How does an antibody grip a sheet of greasy side chains that is bordered by charges? That is the problem posed by this site on an AAA family ATPase from Bacteroidales. Its strands offer aliphatic and aromatic groups to bury, while nearby lysines, carboxylates and backbone groups need either water or a polar partner. Nothing here has been tested at the bench: the structures and all effects on binding are computed.

The target, possibly a single domain of the protein: MGFYTKVEYHTNEGRIDLVLQTDQYIYIMEFKLNGTAEEALQQIKEKHYALPFEADSRKLLRIGINFSSKTRNIEKWLAED

The starting binder, an antibody Fv: VH: QVQLVQSGAEVKKPGSSVKVSCKASGGSFSISIISWVRQAPGQGLEWMGWIFPIVGIANYAQKFQGRVIITADESSNTAYMELNSLKSEDTAVYYCAKNPSLSPDFKDKALSIIFDIWGQGTMVTVSS VL: DIVLTQTPLSLPVSLGDQASISCRSSQSLVDSDGNTPLHWYLQKPGQSPKLLIYKVSNRASGVPDRFSGSGSGTDFTLKISRVEAEDLGVYFCSQSLSFSSVTFGAGTKLELK

Co-folded model of the target and the binder:
Amino acid sequence: MGFYTKVEYHTNEGRIDLVLQTDQYIYIMEFKLNGTAEEALQQIKEKHYALPFEADSRKLLRIGINFSSKTRNIEKWLAED
Amino acid sequence: QVQLVQSGAEVKKPGSSVKVSCKASGGSFSISIISWVRQAPGQGLEWMGWIFPIVGIANYAQKFQGRVIITADESSNTAYMELNSLKSEDTAVYYCAKNPSLSPDFKDKALSIIFDIWGQGTMVTVSS
Amino acid sequence: DIVLTQTPLSLPVSLGDQASISCRSSQSLVDSDGNTPLHWYLQKPGQSPKLLIYKVSNRASGVPDRFSGSGSGTDFTLKISRVEAEDLGVYFCSQSLSFSSVTFGAGTKLELK
């Protein structure tokens, strides 16, 4: 079993931008354009995107990334377990 | 645990191009920022750009805009840096470098570009 | 571009000396969250650079506690409490205030007298 990436992951609360599952960790990622990394993290929490993985023994990390269209670059990214 | 292994040394003529590879092992390549940094002989360090492989977005230092292309192949965990229109002043050691791995064990969760793991370097010599 | 000025450019020492290296930024490195992405790297002869200190004062894994970083705003210092032979090499400060521009100081060579 190797790394894999999903562009979309559907839940009852909506669509997760990316889920990456490794042998050790589950990463739940949300992206914003001209928003905030904090808003992205909050969406992961509010929409309960971690719920499908609650019985999983691997550790989970939530990642919020905000992009700026002005700079065409990452403005900020935050991680939270 | 994470290692970055670069392709071997190259000798190039002015006006040509070089493509250096950087293979990551033991880490989460797709969600890592991979940067390229060069060092001319006897000189300091110069950042060239980065790539965020999972999104496929690269950004370049202004000095290299238009001459450098940074790409990634997630299936092989390999980043590439291609430098075009080579000049003698492009003679340097080229390093790839990776941000710290994101994990629940890493205590600093507000992220910026930090060169935690470095490749061994690739000498590129441009001689007429 | 943000310019980082390191002083001194060469620092001759005897083993066991305390060493202090300065890095001054052309503008404040404090981001909107109050973080300061100012980092220190050591390049030993013939080797790749290695991360020593990130975000002013945080030691990277495996870095001995004789290394300490301090400073704020525009003025930053790396200190080595007792220099050992393995500490010799070139020290670079680096800033990454934005993801679009990363710069380095010119380096400080720590060498034996």

Numbering runs sequentially along each chain, without an antibody scheme. Binder residues are marked heavy or light, and all others belong to the target.

At the start, heavy CDR1 and CDR2 cover hydrophobic target residues including L20, M29, F67 and W77. Heavy CDR3 pairs its backbone with W77 and A79, and the light chain reaches the stretch from N73 to W77. Each round mutates the working design, meaning the best one so far.

## Round 1: Heavy L102→R

Heavy L102, in CDR3, rests against W77 and makes a backbone hydrogen bond to Y27. What happens when it becomes a long, positively charged arginine?

The mutant is predicted to bind better and becomes the working design. The pose shifts, and heavy R102 lies against L61 and forms a salt bridge with D81. Heavy S101 gains a backbone hydrogen bond to W77, heavy K109 a salt bridge with E80, and heavy F52 contact with F67, while heavy S103 and P104 leave Y25. Arginine probably suits this border between nonpolar and acidic surface, though the wider rearrangement may contribute.

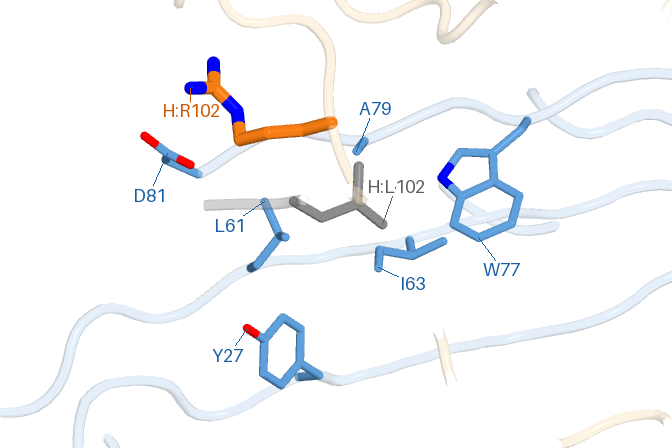
Heavy L102→R, with the old side chain gray, the new one orange, and target residues including L61, W77 and D81 blue. Each close-up shows one of several predicted models, with close polar atoms joined by dashes; the text counts only contacts that most of the models share.

## Round 2: Heavy I54→L and N59→L

In CDR2, heavy I54 touches L18 and heavy N59 hydrogen-bonds to N73. Can leucine stand in for both?

The pair comes out far behind in the prediction, with no reliable placement on the target. Leucine's side chain cannot make asparagine's hydrogen bond, and it branches differently from isoleucine. Either mutation could be responsible.

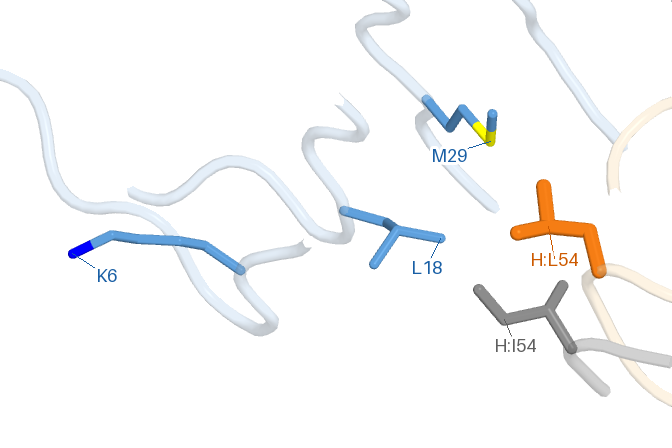
Heavy I54→L beside target K6, L18 and M29.

## Round 3: Heavy R102→S

Heavy R102 reaches both L61 and D81. Would a small, polar serine serve here?

This mutation is expected to hurt. Serine only grazes A79, which suggests that polarity alone is insufficient and that arginine's reach and charge matter.

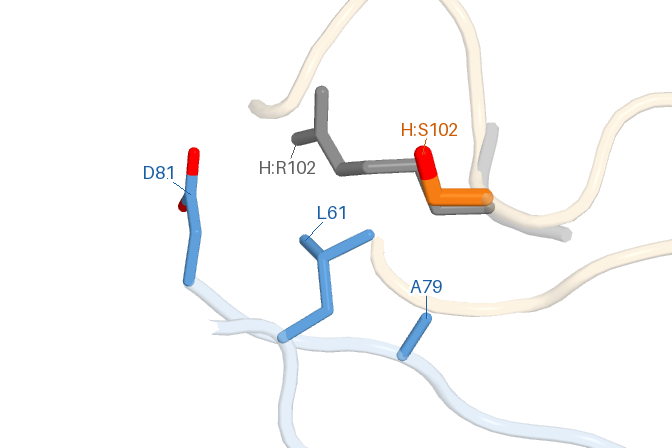
Heavy R102→S with target L61, A79 and D81.

## Round 4: Heavy D108→N

Heavy D108, in CDR3, has only a glancing contact with A79. Does it matter if asparagine keeps its shape but removes its charge?

The variant is predicted to bind far worse, and its pose is uncertain. Target contacts do not explain this. The negative charge may help organize the loop itself.

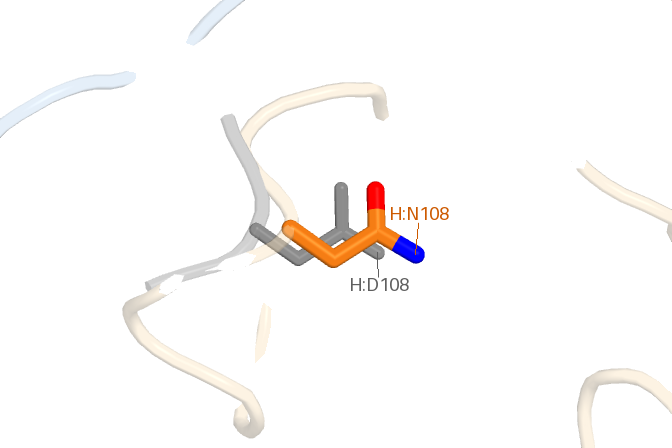
Heavy D108→N, with no target residue near enough to draw.

## Round 5: Heavy K109→E

Heavy K109 lies along L78 and E80, pairs its backbone with A79, and forms a salt bridge with E80. It also sits near the like-charged K45. How does reversing its charge play out?

Glutamate falls far behind in the prediction, leaving no trustworthy pose. Any attraction to K45 apparently fails to replace lysine's packing and its pairing with E80.

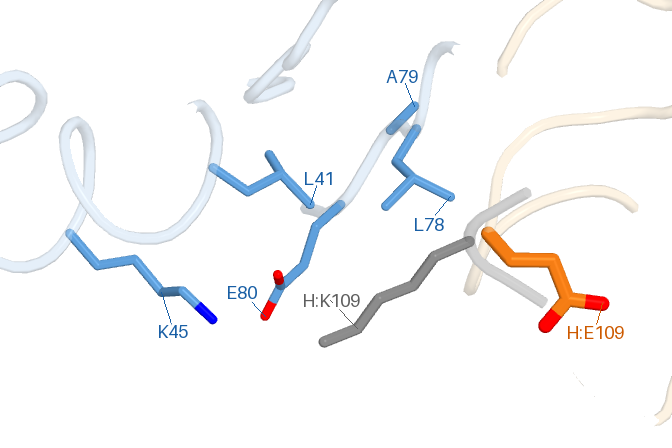
Heavy K109→E among target K45, L78, A79 and E80.

## Round 6: Heavy I31→Y

Heavy I31, in CDR1, nestles against L20, Y27 and M29. What would tyrosine's larger ring do on this patch?

It is expected to hurt greatly, and no dependable complex emerges. A plausible reading is that the space fits a compact, branched side chain and cannot take a rigid ring.

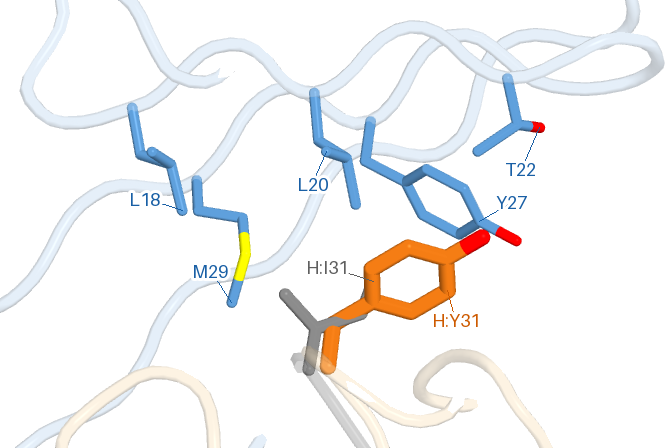
Heavy I31→Y, overlaid on the earlier pose, near target L20, Y27 and M29.

## Round 7: Heavy K109→S

Heavy K109 is attracted to E80 and repelled by K45. How does a neutral serine fare between them?

Predicted binding is far worse, with no well-defined pose. Serine brings no opposing charge, so losing the lysine's own salt bridge and packing seems costly enough.

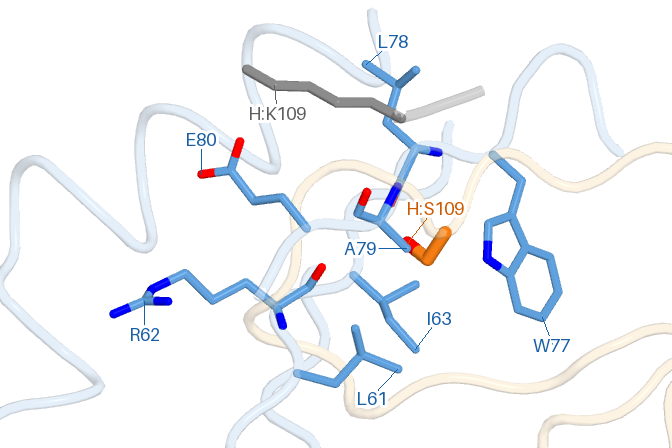
Heavy K109→S, overlaid on the earlier pose, with target residues including L78, A79 and E80.

## Round 8: Heavy K109→E and light S100→G

Glutamate again replaces the lysine that pairs with E80, while light S100, a CDR3 residue that just brushes N73, becomes glycine. Does the combination change the picture?

It too comes out far behind in the prediction and cannot be placed reliably. The heavy mutation did this alone, so the glycine's own effect remains unknown.

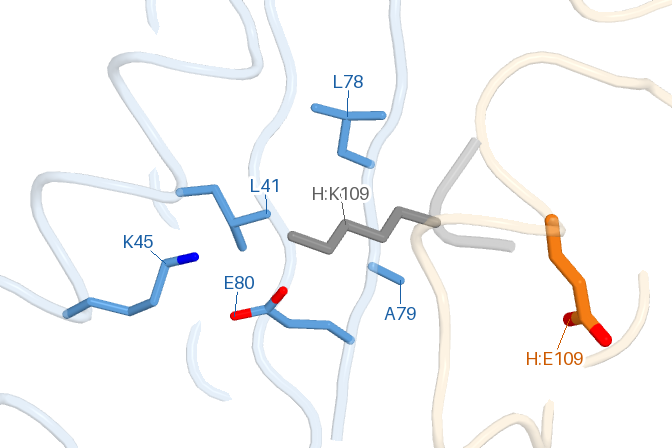
Heavy K109→E, overlaid on the earlier pose, beside target K45, L78 and E80.

## Round 9: Light D33→R

Light D33, in CDR1, forms a salt bridge with K76 but lies close to the acidic E38. Which charge does this spot prefer?

Arginine is predicted to bind far worse than aspartate, and the binder finds no convincing position. The likely cost is an attraction to K76 turned into repulsion, perhaps with crowding as well.

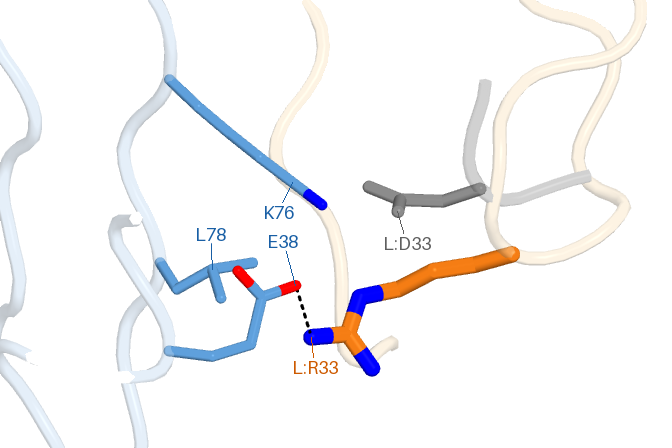
Light D33→R with target E38, K76 and L78.

## Round 10: Heavy S101→G

Heavy S101 engages W77 through a backbone hydrogen bond. Does it need a side chain at all?

Removing it is expected to hurt badly, and the pose becomes doubtful. Glycine can still make backbone bonds, but its flexibility may loosen the CDR3 shape that presents them.

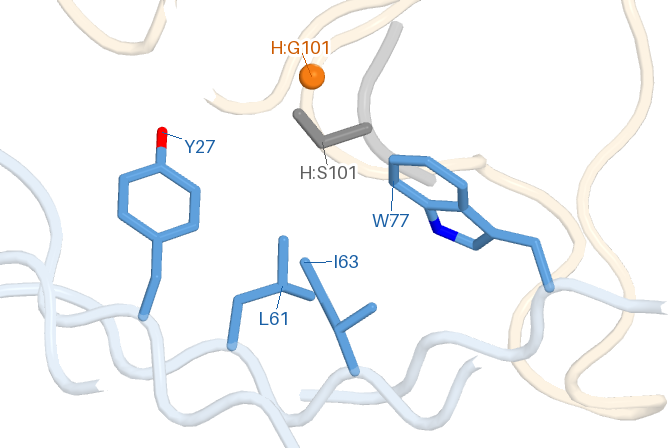
Heavy S101→G, overlaid on the earlier pose, near target Y27, L61, I63 and W77.

## Round 11: Heavy I31→F

Phenylalanine offers tyrosine's ring without the hydroxyl. Can it take over heavy I31's contacts with L20, Y27 and M29?

The prediction puts it far behind, with no secure pose. Since both aromatics fare alike, size or shape is a likelier obstacle than the hydroxyl.

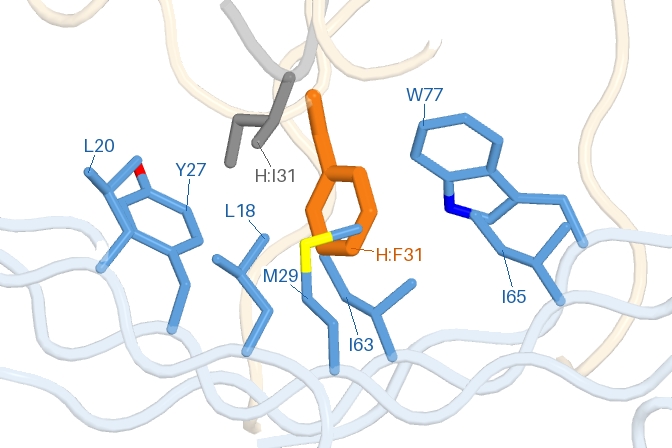
Heavy I31→F, overlaid on the earlier pose, with target residues including L20, Y27 and M29.

## Round 12: Light D33→G

Glycine removes both light D33's attraction to K76 and its repulsion from E38. Where does the balance fall?

This variant is predicted to bind far worse. The glycine makes no lasting target contact, and heavy S101 loses its bond to W77, although heavy L111 gains contact with A79. Taken with the arginine result, this suggests that the K76 salt bridge outweighs the nearby repulsion.

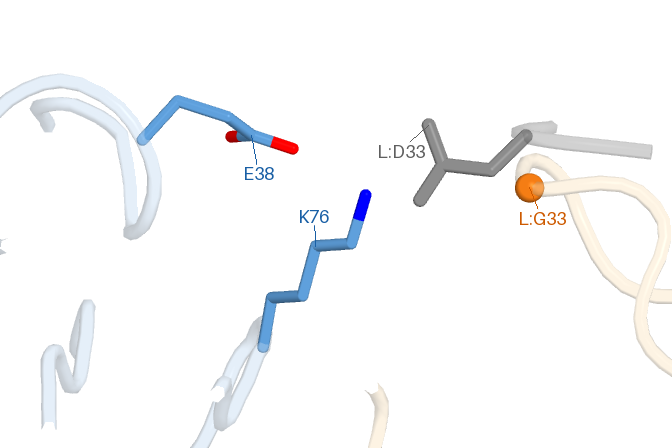
Light D33→G beside target E38 and K76.

## Round 13: Heavy I33→Y

Heavy I33, in CDR1, leans on W77. What if a tyrosine ring meets that tryptophan instead?

The mutation comes out far behind in the prediction, without a credible bound arrangement. Heavy F52, heavy L111 and light F99 already gather around W77, so there may be no room for another ring.

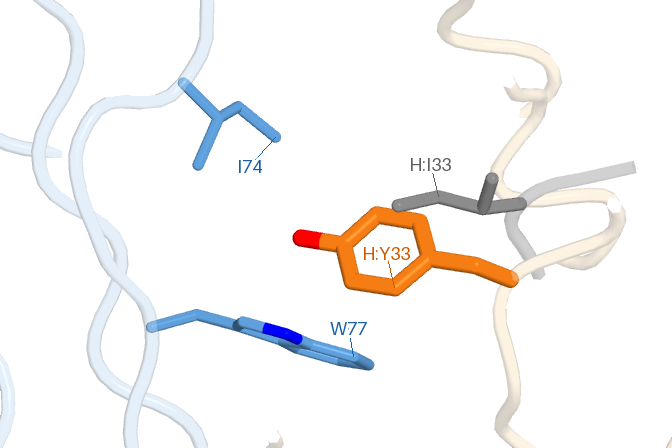
Heavy I33→Y with target I74 and W77.

## Round 14: Heavy D108→E

Heavy D108 hardly reaches A79. What follows if glutamate keeps the charge and adds a carbon?

Predicted binding is about the same, and the working design keeps aspartate. Glutamate has no consistent target contact. Set beside asparagine, it suggests that charge matters more than length here, for reasons the contacts do not show.

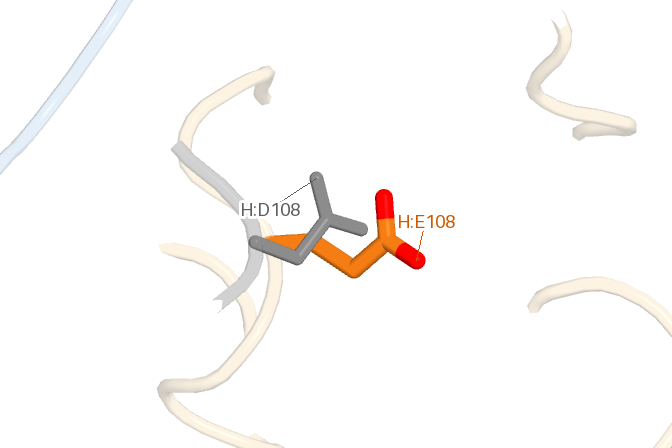
Heavy D108→E, with no target residue within drawing distance.

## Round 15: Heavy V55→I and R102→I

Heavy V55, in CDR2, touches F67, while heavy R102 engages L61 and D81. How does isoleucine do in both places?

Together the mutations are expected to hurt. In a shifted pose, heavy I55 meets F31 and F67, and heavy I102 contacts Y27, I63 and W77, with a backbone hydrogen bond to Y27. However, the salt bridge from heavy 102 is gone, as are heavy S101's bond to W77 and heavy F52's contact with F67. The added hydrophobic contact seemingly fails to cover these losses, though neither mutation is tested alone.

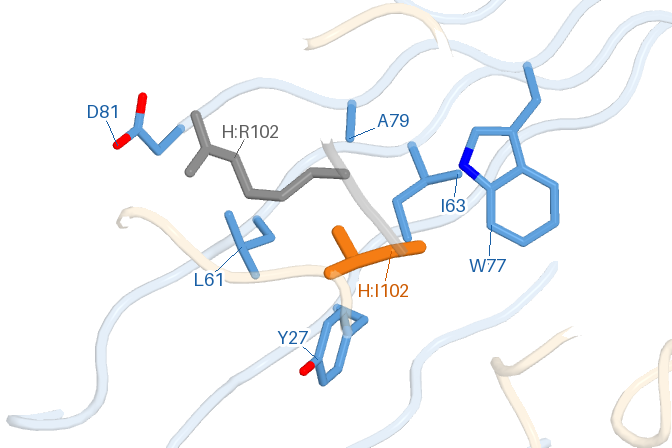
Heavy R102→I among target residues including Y27, I63, W77 and D81.

## Round 16: Heavy S28→N and V55→N

Heavy S28, in CDR1, sits against Y27, and heavy V55 against F67. What do two asparagines bring?

The pair comes out ahead in the prediction, and both join the working design. Heavy N28 keeps the contact with Y27 and adds a hydrogen bond to it. Heavy N55 only skims F67, and heavy I33 gains contact with I74. The new hydrogen bond is a plausible contributor, but the two mutations cannot be separated.

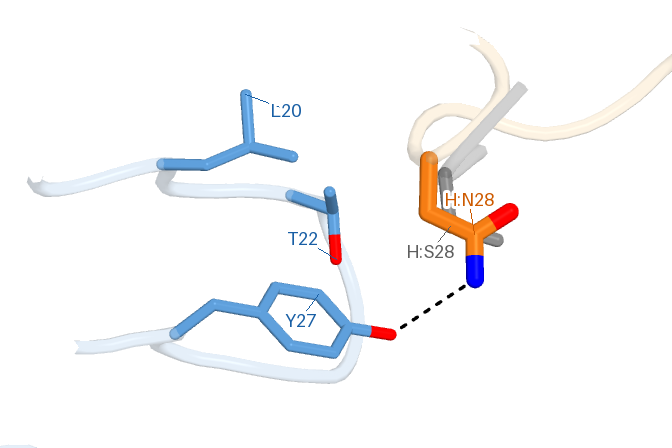
Heavy S28→N near target L20, T22 and Y27.

## Round 17: Heavy S101→I

Heavy S101 still makes its backbone hydrogen bond to W77. What happens with a bulkier, nonpolar isoleucine there?

It is predicted to bind better and is carried forward. Heavy I101 retains the bond and now presses against Y27 and I63, while heavy S30 loses contact with Y4. Isoleucine probably buries surface that serine leaves open, and its branching may steady the loop where glycine would loosen it.

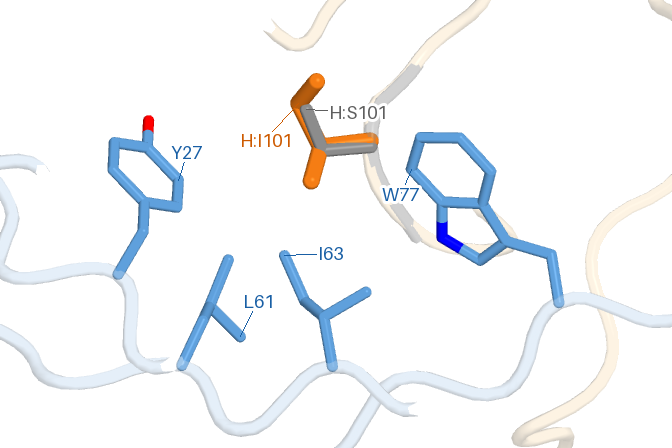
Heavy S101→I with target Y27, L61, I63 and W77.

## What this target wants

The best design carries heavy S28→N, V55→N, S101→I and L102→R. It is predicted to bind far better than the start, with moderate confidence in the modelled interface.

Its sequence: VH: QVQLVQSGAEVKKPGSSVKVSCKASGGNFSISIISWVRQAPGQGLEWMGWIFPINGIANYAQKFQGRVIITADESSNTAYMELNSLKSEDTAVYYCAKNPIRSPDFKDKALSIIFDIWGQGTMVTVSS VL: DIVLTQTPLSLPVSLGDQASISCRSSQSLVDSDGNTPLHWYLQKPGQSPKLLIYKVSNRASGVPDRFSGSGSGTDFTLKISRVEAEDLGVYFCSQSLSFSSVTFGAGTKLELK

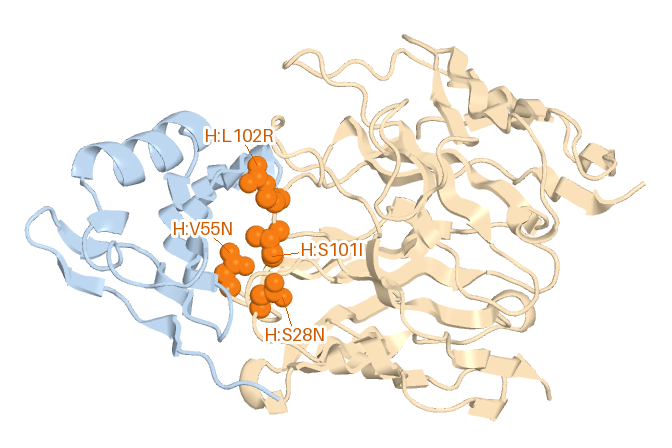
The whole final complex, with the target pale blue, the binder pale orange, and side chains that differ from the start as orange spheres.

The predictions favor compact, branched hydrophobic side chains over the target's strands: isoleucine at heavy 31 for L20, Y27 and M29, at heavy 33 for I74 and W77, and at heavy 101 for Y27 and I63. Heavy W50, F52, I54 and I57 and light F99 complete this modelled cover, while heavy I101, K109 and L111 supply backbone hydrogen bonds to W77 and A79.

At the rim, they favor arginine at heavy 102 for D81, lysine at heavy 109 for E80, and aspartate at light 33 for K76, even though the latter two have like charges nearby. They also prefer an acid at heavy 108 and, as a pair, asparagines at heavy 28 and 55.

They argue against aromatic rings at heavy 31, tyrosine at heavy 33, glycine at heavy 101, paired leucines at heavy 54 and 59, and removing or reversing the rim charges. Extra hydrophobic contact looks most useful where the salt bridges and backbone bonds survive it.